# Shaping a nanobody against a bacterial oxidoreductase

A surface made of small side chains gives a binder little to hold. The site considered here, on a bacterial NAD(P)H-dependent oxidoreductase, centres on a helix that displays alanines, threonines, a glycine and a phenylalanine, with strands and loops bringing polar and charged groups to its edges. The chemical problem was to cover this mostly nonpolar patch closely while accommodating its polar rim.

Target sequence: MKITVLVGNPGAKSRTLALAQSLAEAIVSRLGLDDAAVQTIDLADHASELFDWGSATVSAFNTAVAGSDLVLVASPTYKAAYTGMLKAFLDRYDTNGLAGVIAIPVMTGGSPAHMLAPDTTLRPLLVELGASVPTRSLYVMTSQLDGMDAIFSQWLDANERALAGALRIPA

Starting nanobody sequence: QVQLQESGGGLVQAGGSLRLSCAASGSIFSSDVMGWYRQAPGKQRELVAVIYGRKTTYADSVKGRFTISRDNAKNTVYLQMDSLRPEDTAVYYCNALSLSTSVPSYWGQGTQVTVSS

In silico complex, binder last:
Amino acid sequence: MKITVLVGNPGAKSRTLALAQSLAEAIVSRLGLDDAAVQTIDLADHASELFDWGSATVSAFNTAVAGSDLVLVASPTYKAAYTGMLKAFLDRYDTNGLAGVIAIPVMTGGSPAHMLAPDTTLRPLLVELGASVPTRSLYVMTSQLDGMDAIFSQWLDANERALAGALRIPA
Amino acid sequence: QVQLQESGGGLVQAGGSLRLSCAASGSIFSSDVMGWYRQAPGKQRELVAVIYGRKTTYADSVKGRFTISRDNAKNTVYLQMDSLRPEDTAVYYCNALSLSTSVPSYWGQGTQVTVSS
């Protein structure tokens, strides 16, 4: 089982990254995936290369995301949507470039006014690229980060069956 | 510290075949993303093929003609190049990237492939 946390925050080691990594750990624990390989791609570390089509590093990240069983795709909310940085990375895929990938859109924000941003902006993008998004997206306000364990537990209670089914995990 | 050694380049006529090999040595290999890139004179280096686990990615210009494969027991990645064309002439570089670290990728020294018309 290969799990990738992909983070499109312009600043490295962001709160968005910490949230997404914690969600990946919660998923691994809840679904009993102790042998899963979990990797993190923090796009902030590679921002200058995202428009370089000859970049070996970004091309390798594109292939690793597309070769994952599960990808948590995480972004802060900028202008009610995902970041331009995340879009620049995802624009490098061909039609159906994420076929066979199970994806979870994850976004952080400062306002409940944007709580639907992951479902209205990020989910359609991932589906356009051929990913399957079997769960509800997760939106977490930065003010809620101290309580994220309870948020993850409730999210997993609602989404665990769909996620396990999509990943073909025996009951 | 990873070291990469390419081999299998040379001169071949158009329509011919070559097989490039890249032997890796060092502490890790099985979790790395491995790939082949090429640079023709006066051009930027471009992706040819990348492999991660069972996932492969090819440049449009080589799809159907080139095949990347990996032998984890030998720590070796291969590029089978069939139906070669003069525009495939370039220096071919092997690349490895570890996803488990923030360390930059590793490059081989390159092997010349020349396709005569």

Residues are numbered sequentially along each chain, without an antibody numbering scheme. Nothing was measured in a laboratory: every structure and outcome here was computed.

In the starting model, the nanobody's CDR2 loop lay against T63, A64, A66 and G67 of the target helix. CDR1 touched target A60, and CDR3 reached target F61 and the strand residue Q39. Each step altered the template, meaning the best design up to that point, and was judged against it. All changes were made in the nanobody.

## CDR2 and the target helix

Step 1 was K55A, in CDR2, where the lysine had rested against target A66 and G67. The K55A variant looked like a better binder than the template in the prediction, and it became the new template.

The alanine kept the contact with A66 and gave up G67. Elsewhere, nanobody S30 gained a backbone hydrogen bond to target K2, nanobody R54 bonded to the backbone of target G100, and nanobody V50 met target A60. The framework residues Y37 and W107 lost a hydrogen bond and a packing contact, respectively, with target A56. A long, charged side chain may have been an awkward match for the small, uncharged end of the helix, and trimming it probably let the nanobody settle differently.

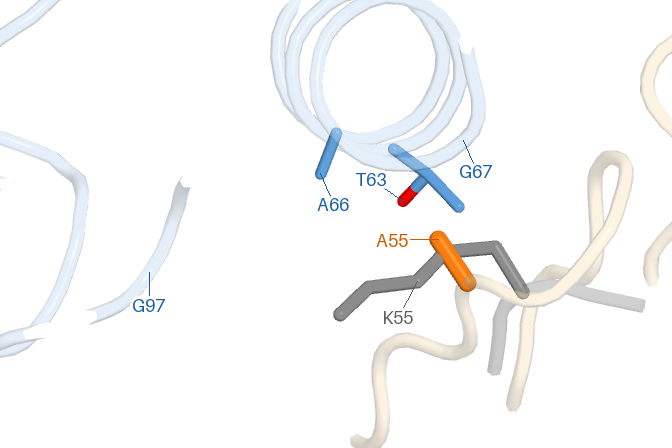
K55A is shown near target T63, A66 and G67, with the old side chain in gray, the new one in orange and target residues in blue. Here and below, any dashes link polar atoms that lie close in one sampled model; the text counts only contacts that most of the models share.

Step 2 combined V33I in CDR1, G53N in CDR2 and V103E in CDR3. V33 had packed against target A60, G53 had only grazed target K2 and G67, and V103 had made no lasting contact. The binder with these changes was expected to bind more avidly than the template, and all three were carried forward.

I33 extended across target A60, F61 and A64. N53 lay against target K2 and G67 and hydrogen-bonded to the G67 backbone, although nanobody Y52 lost its contact with K2. E103 stayed clear of the target. An amide suits the end of a helix, where backbone carbonyls often lack partners, but this step could not assign the gain to any one change.

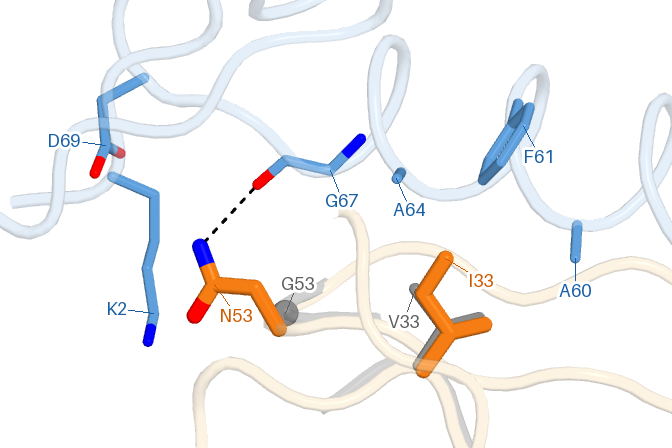
V33I and G53N are shown with target K2, A60, F61, A64, G67 and D69.

## The helix face and its neighbouring strands

Step 3 made L97V in CDR3, shortening a leucine that had leaned on target F61. The predicted affinity was essentially unaltered, so the template kept its leucine.

The valine touched target A60 instead of F61. Nanobody W107 regained target A56, while nanobody V50 lost A60. These small exchanges of nonpolar contact may have roughly cancelled out.

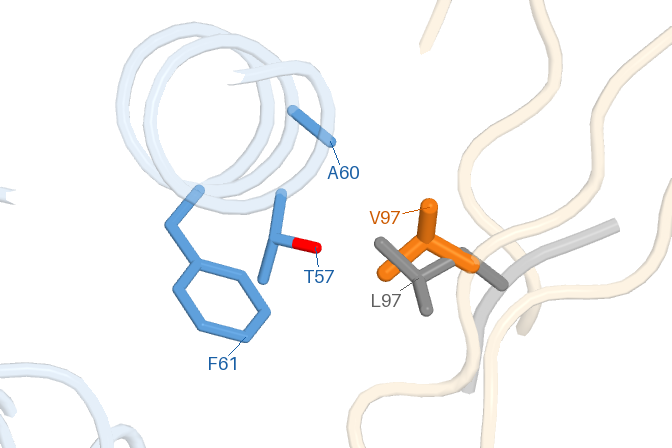
L97V is shown beside target T57, A60 and F61.

Step 4 introduced S31E in CDR1, where the serine had brushed target K2 and Q39. As modelled, this variant looked like neither a better nor a worse binder than the template, and it was not kept.

The glutamate made only glancing contact with target K2, A37 and Q39, and it formed no salt bridge with the lysine. Opposite charges at an exposed edge often contribute little, because water already satisfies both.

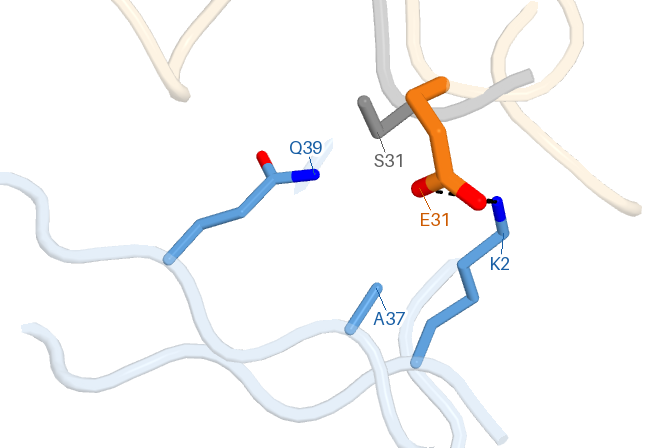
S31E is shown near target K2, A37 and Q39.

Step 5 was I33V, which restored the original CDR1 residue in place of an isoleucine spanning target A60, F61 and A64. This binder was predicted to hold the target about as avidly as the template, and I33 stayed.

The valine reached only A60. The nanobody also lost the S30 hydrogen bond and N53 packing with target K2, along with the contact between its V50 and target A60. Since all this cost so little, the gain in step 2 probably owed more to G53N, V103E or the combination than to the isoleucine alone.

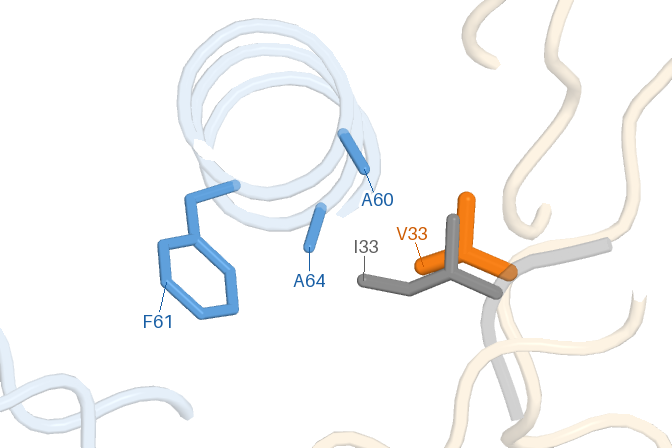
I33V is shown against target A60, F61 and A64.

Step 6 replaced the same isoleucine, still lying on target A60, F61 and A64, with an aromatic residue: I33F. Predicted affinity was severely compromised, and the change was dropped.

The complex could not be modelled with confidence, so there were no new contacts to interpret. Valine and isoleucine had both fitted here, which suggests that the space over the helix accepted a compact branched side chain but had no room for a rigid ring.

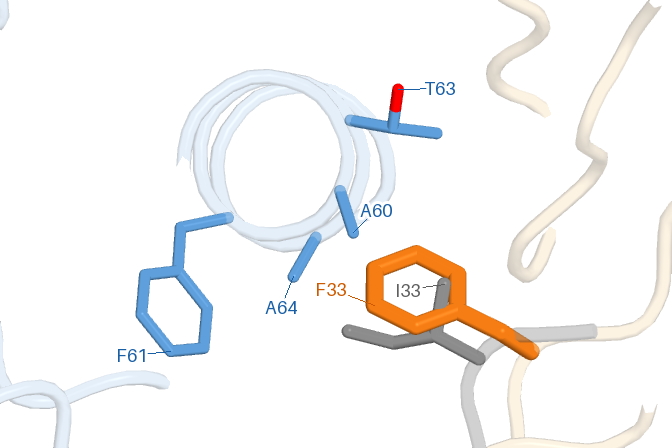
I33F is shown with target A60, F61, T63 and A64.

Step 7 tested Y52Q in CDR2, where the tyrosine had covered target T63, A64 and G67. The Y52Q variant looked like a far worse binder in the computation, and the template was left unchanged.

No dependable binding pose emerged. Alanine and glycine leave a helix surface low and open, so a flat ring can lie close against it. A narrower, more polar glutamine presumably could not supply that cover.

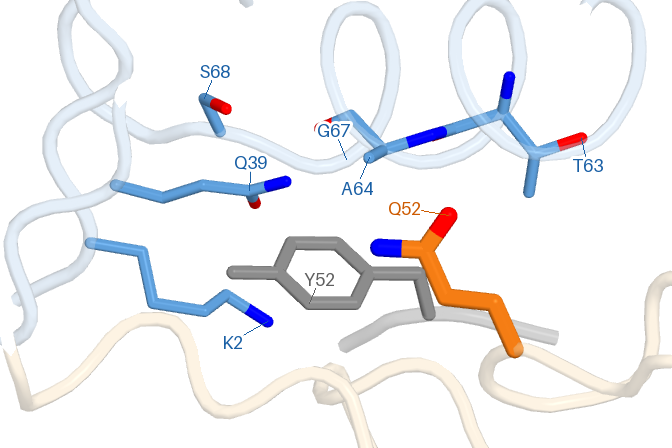
Y52Q is shown with target K2, Q39, T63, A64, G67 and S68.

## CDR3 and CDR1 around the rim

Step 8 made L99I in CDR3. The leucine had bridged Q39 and I41 on the target strand and F61 and A64 on the helix. The binder with L99I was expected to bind more avidly, and it took over as the template.

The isoleucine packed against Q39 and I41, with F61 reappearing in later models of this template. Nanobody Y52 recovered target K2, and nanobody A55 gained target T63. Branching nearer the backbone may have seated the loop a little differently, but the residue's own contacts had shrunk and did not explain the gain.

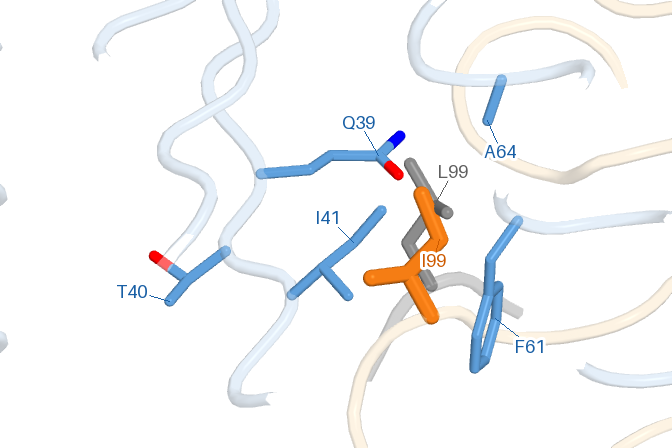
L99I is shown among target Q39, T40, I41, F61 and A64.

Step 9 reversed a charge in CDR1 with D32R, at a position that had no persistent contact with the target. Predicted affinity improved, and R32 joined the template.

The arginine did not settle against the target either, so direct contacts offered no explanation. A longer-range attraction to the target's acidic residues, or an effect on loop shape, was possible but unproven.

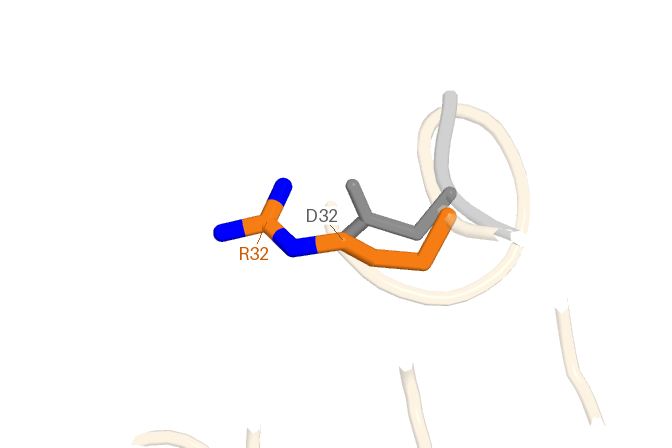
D32R is shown with no target residue close enough to be drawn.

Step 10 brought together I28T in CDR1 with I99L and T101R in CDR3. I28 had been out of steady contact, I99 had touched target Q39, I41 and F61, and T101 had rested on target D45. The modelled variant looked like a much worse binder than the template, and none of the changes was retained.

T28 remained away from the target, L99 added target A64, and R101 formed a salt bridge with D45. These contacts looked favourable and did not account for the loss, nor could the step single out a cause. A new salt bridge was evidently no guarantee of a better design.

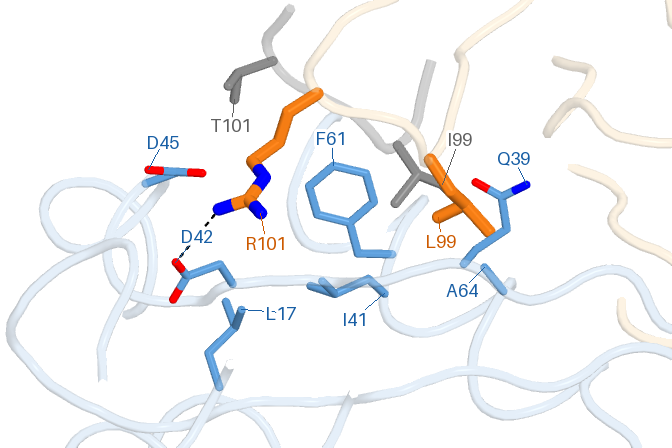
I99L and T101R are shown with target Q39, I41, D42, D45, F61 and A64.

Step 11 was S100L, at a CDR3 serine that had not engaged the target in any steady way. This binder was predicted to bind far less avidly, so the serine stayed.

The leucine found no partner on the target, leaving the result unexplained by contacts. It may have disturbed the loop conformation that positioned the neighbouring nanobody residues I99 and T101.

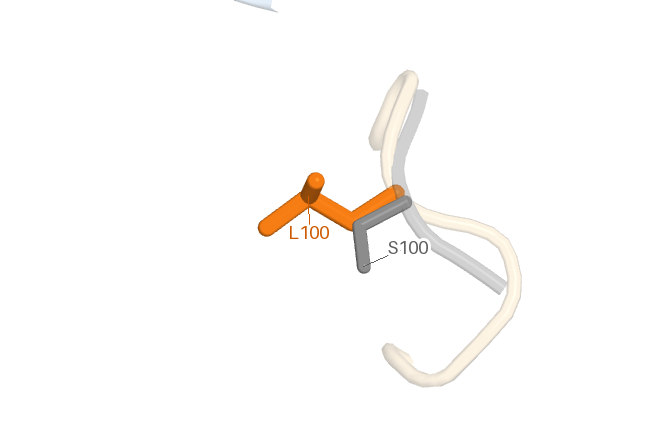
S100L is shown with no target residue near enough to appear.

## Around F61 of the target

Step 12 returned to the CDR3 leucine that packed against target F61, this time with L97Y. Predicted affinity was heavily compromised, and the change was discarded.

The tyrosine still touched F61, but nanobody I33 lost that residue and nanobody T101 lost target D45. Nanobody Y52 gained a hydrogen bond to target Q39. The larger ring may have held its own contact at the expense of its neighbours' packing.

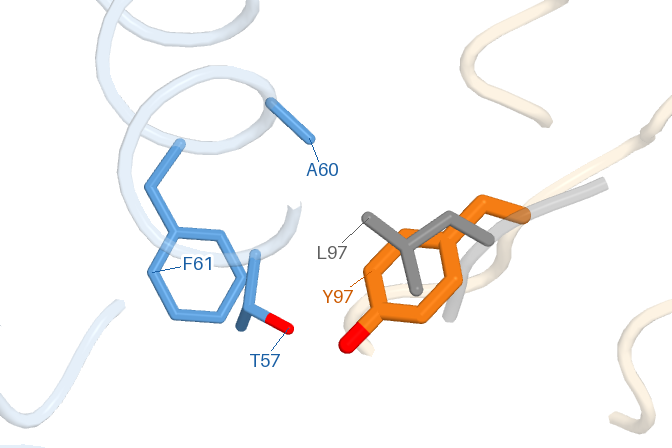
L97Y is shown next to target T57, A60 and F61.

Step 13 exchanged the same leucine on target F61 for a polar residue of similar size, through L97N. The prediction made this variant look like a far worse binder, and L97 remained in the template.

The asparagine left F61 and only skimmed target A60. Nanobody Y52 packed and hydrogen-bonded with target Q39, and nanobody I99 reached target A64, without rescuing the design. An amide beside this nonpolar patch may have shed water without finding a hydrogen-bonding partner.

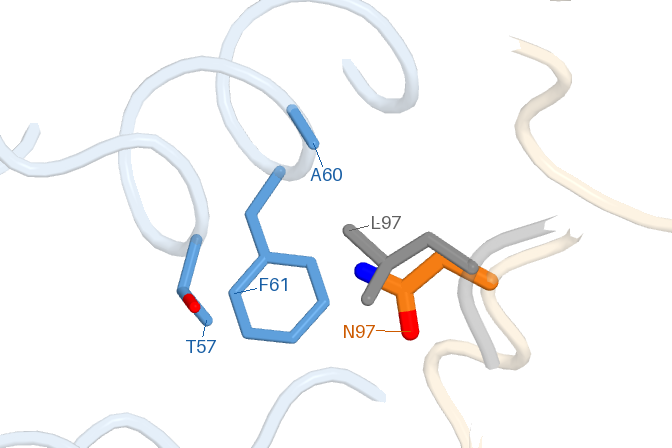
L97N is shown next to target T57, A60 and F61.

Step 14 made I99L alone, replacing the CDR3 isoleucine that lay against target Q39, I41 and F61. The binder was expected to bind about as avidly as the template, which kept I99.

The leucine retained Q39 and I41 but not F61, and nanobody Y52 lost target T63. The isoleucine's advantage in step 8 did not recur with R32 present, so it may have depended on context. The result also suggested that the loss in step 10 came from I28T, T101R or the combination, rather than from I99L by itself.

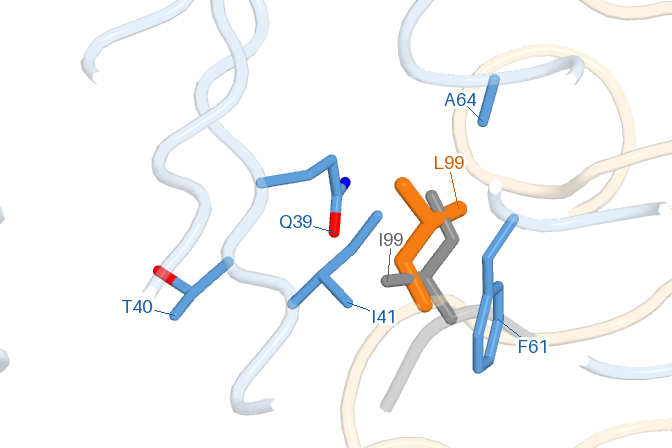
I99L is shown among target Q39, T40, I41, F61 and A64.

Step 15 combined R54T in CDR2 with L97S and I99W in CDR3. R54 had hydrogen-bonded to the backbone of target S68 and G100 and formed a salt bridge with target D69. L97 had touched target F61, and I99 had touched target Q39, I41 and F61. Predicted affinity was about unaltered, and the template stood.

Neither T54 nor S97 held a steady contact, while W99 spread over target Q39, I41, F61 and A64. The tryptophan may have offset the other losses, or those contacts may have mattered little. In this setting, position 97 could do without a hydrophobic side chain, perhaps because serine was small enough to stay clear of the patch.

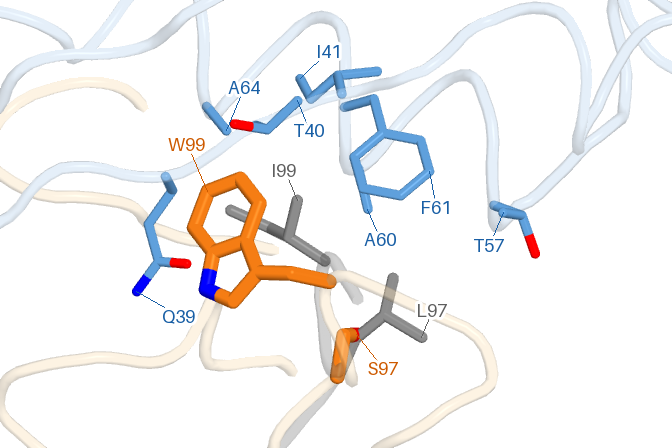
I99W and L97S are shown with target Q39, I41, T57, A60, F61 and A64.

Step 16 made I33W in CDR1 together with R54S and T56S in CDR2. I33 had covered target A60, F61 and A64, R54 had bonded to target S68, D69 and G100, and T56 had lightly touched target T63. The variant looked like a much worse binder in the prediction and was set aside.

Its placement on the target was too uncertain to read. Crowding by the tryptophan would agree with the I33F result, although the two serine changes could also have contributed.

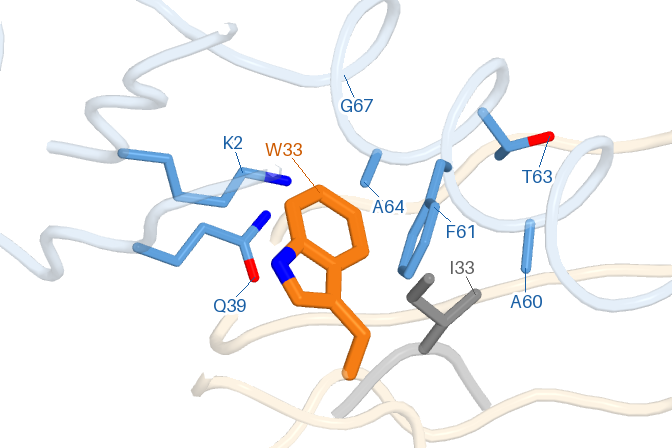
I33W is shown with target K2, Q39, A60, F61, T63, A64 and G67.

## The whole interface

The best design overall was the template established in step 9, carrying D32R, V33I, G53N, K55A, L99I and V103E. It was predicted to bind far better than the starting nanobody, and its interface was modelled with confidence.

Final nanobody sequence: QVQLQESGGGLVQAGGSLRLSCAASGSIFSSRIMGWYRQAPGKQRELVAVIYNRATTYADSVKGRFTISRDNAKNTVYLQMDSLRPEDTAVYYCNALSISTSEPSYWGQGTQVTVSS

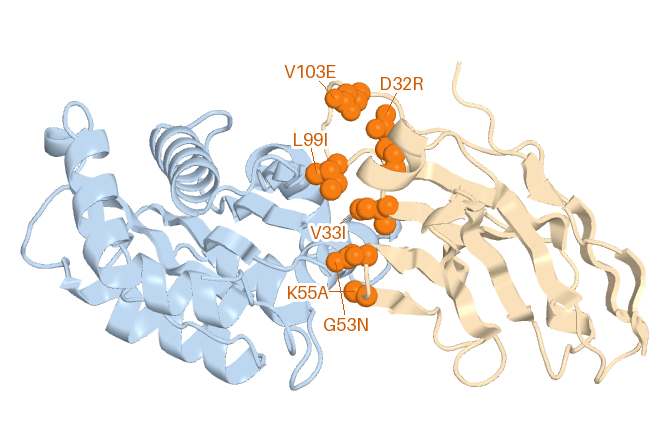
The final complex is shown with the target in pale blue, the nanobody in pale orange and the side chains that differ from the start as orange spheres.

The predictions favoured close, largely nonpolar cover of the target helix from A60 to G67. On the nanobody, that meant the tyrosine ring at 52, a compact isoleucine or valine at 33, and alanine over lysine at 55. Leucine or valine suited position 97 beside target F61. Position 99, facing target Q39 and I41, accepted isoleucine, leucine or, alongside other changes, tryptophan.

Polar contacts framed this core: nanobody S30 with target K2, N53 with the target G67 backbone, T57 with target T63, and R54 with the target loops around D69 and G100. None was tested alone, and the R54 contacts proved dispensable in one combination. Away from direct contact, the predictions preferred arginine to aspartate at nanobody position 32 and serine to leucine at 100.

They argued against aromatic bulk at 33, tyrosine or asparagine at 97, and glutamine in place of the ring at 52. They also gave little reason to add a charge simply because an opposite one lay nearby on the target.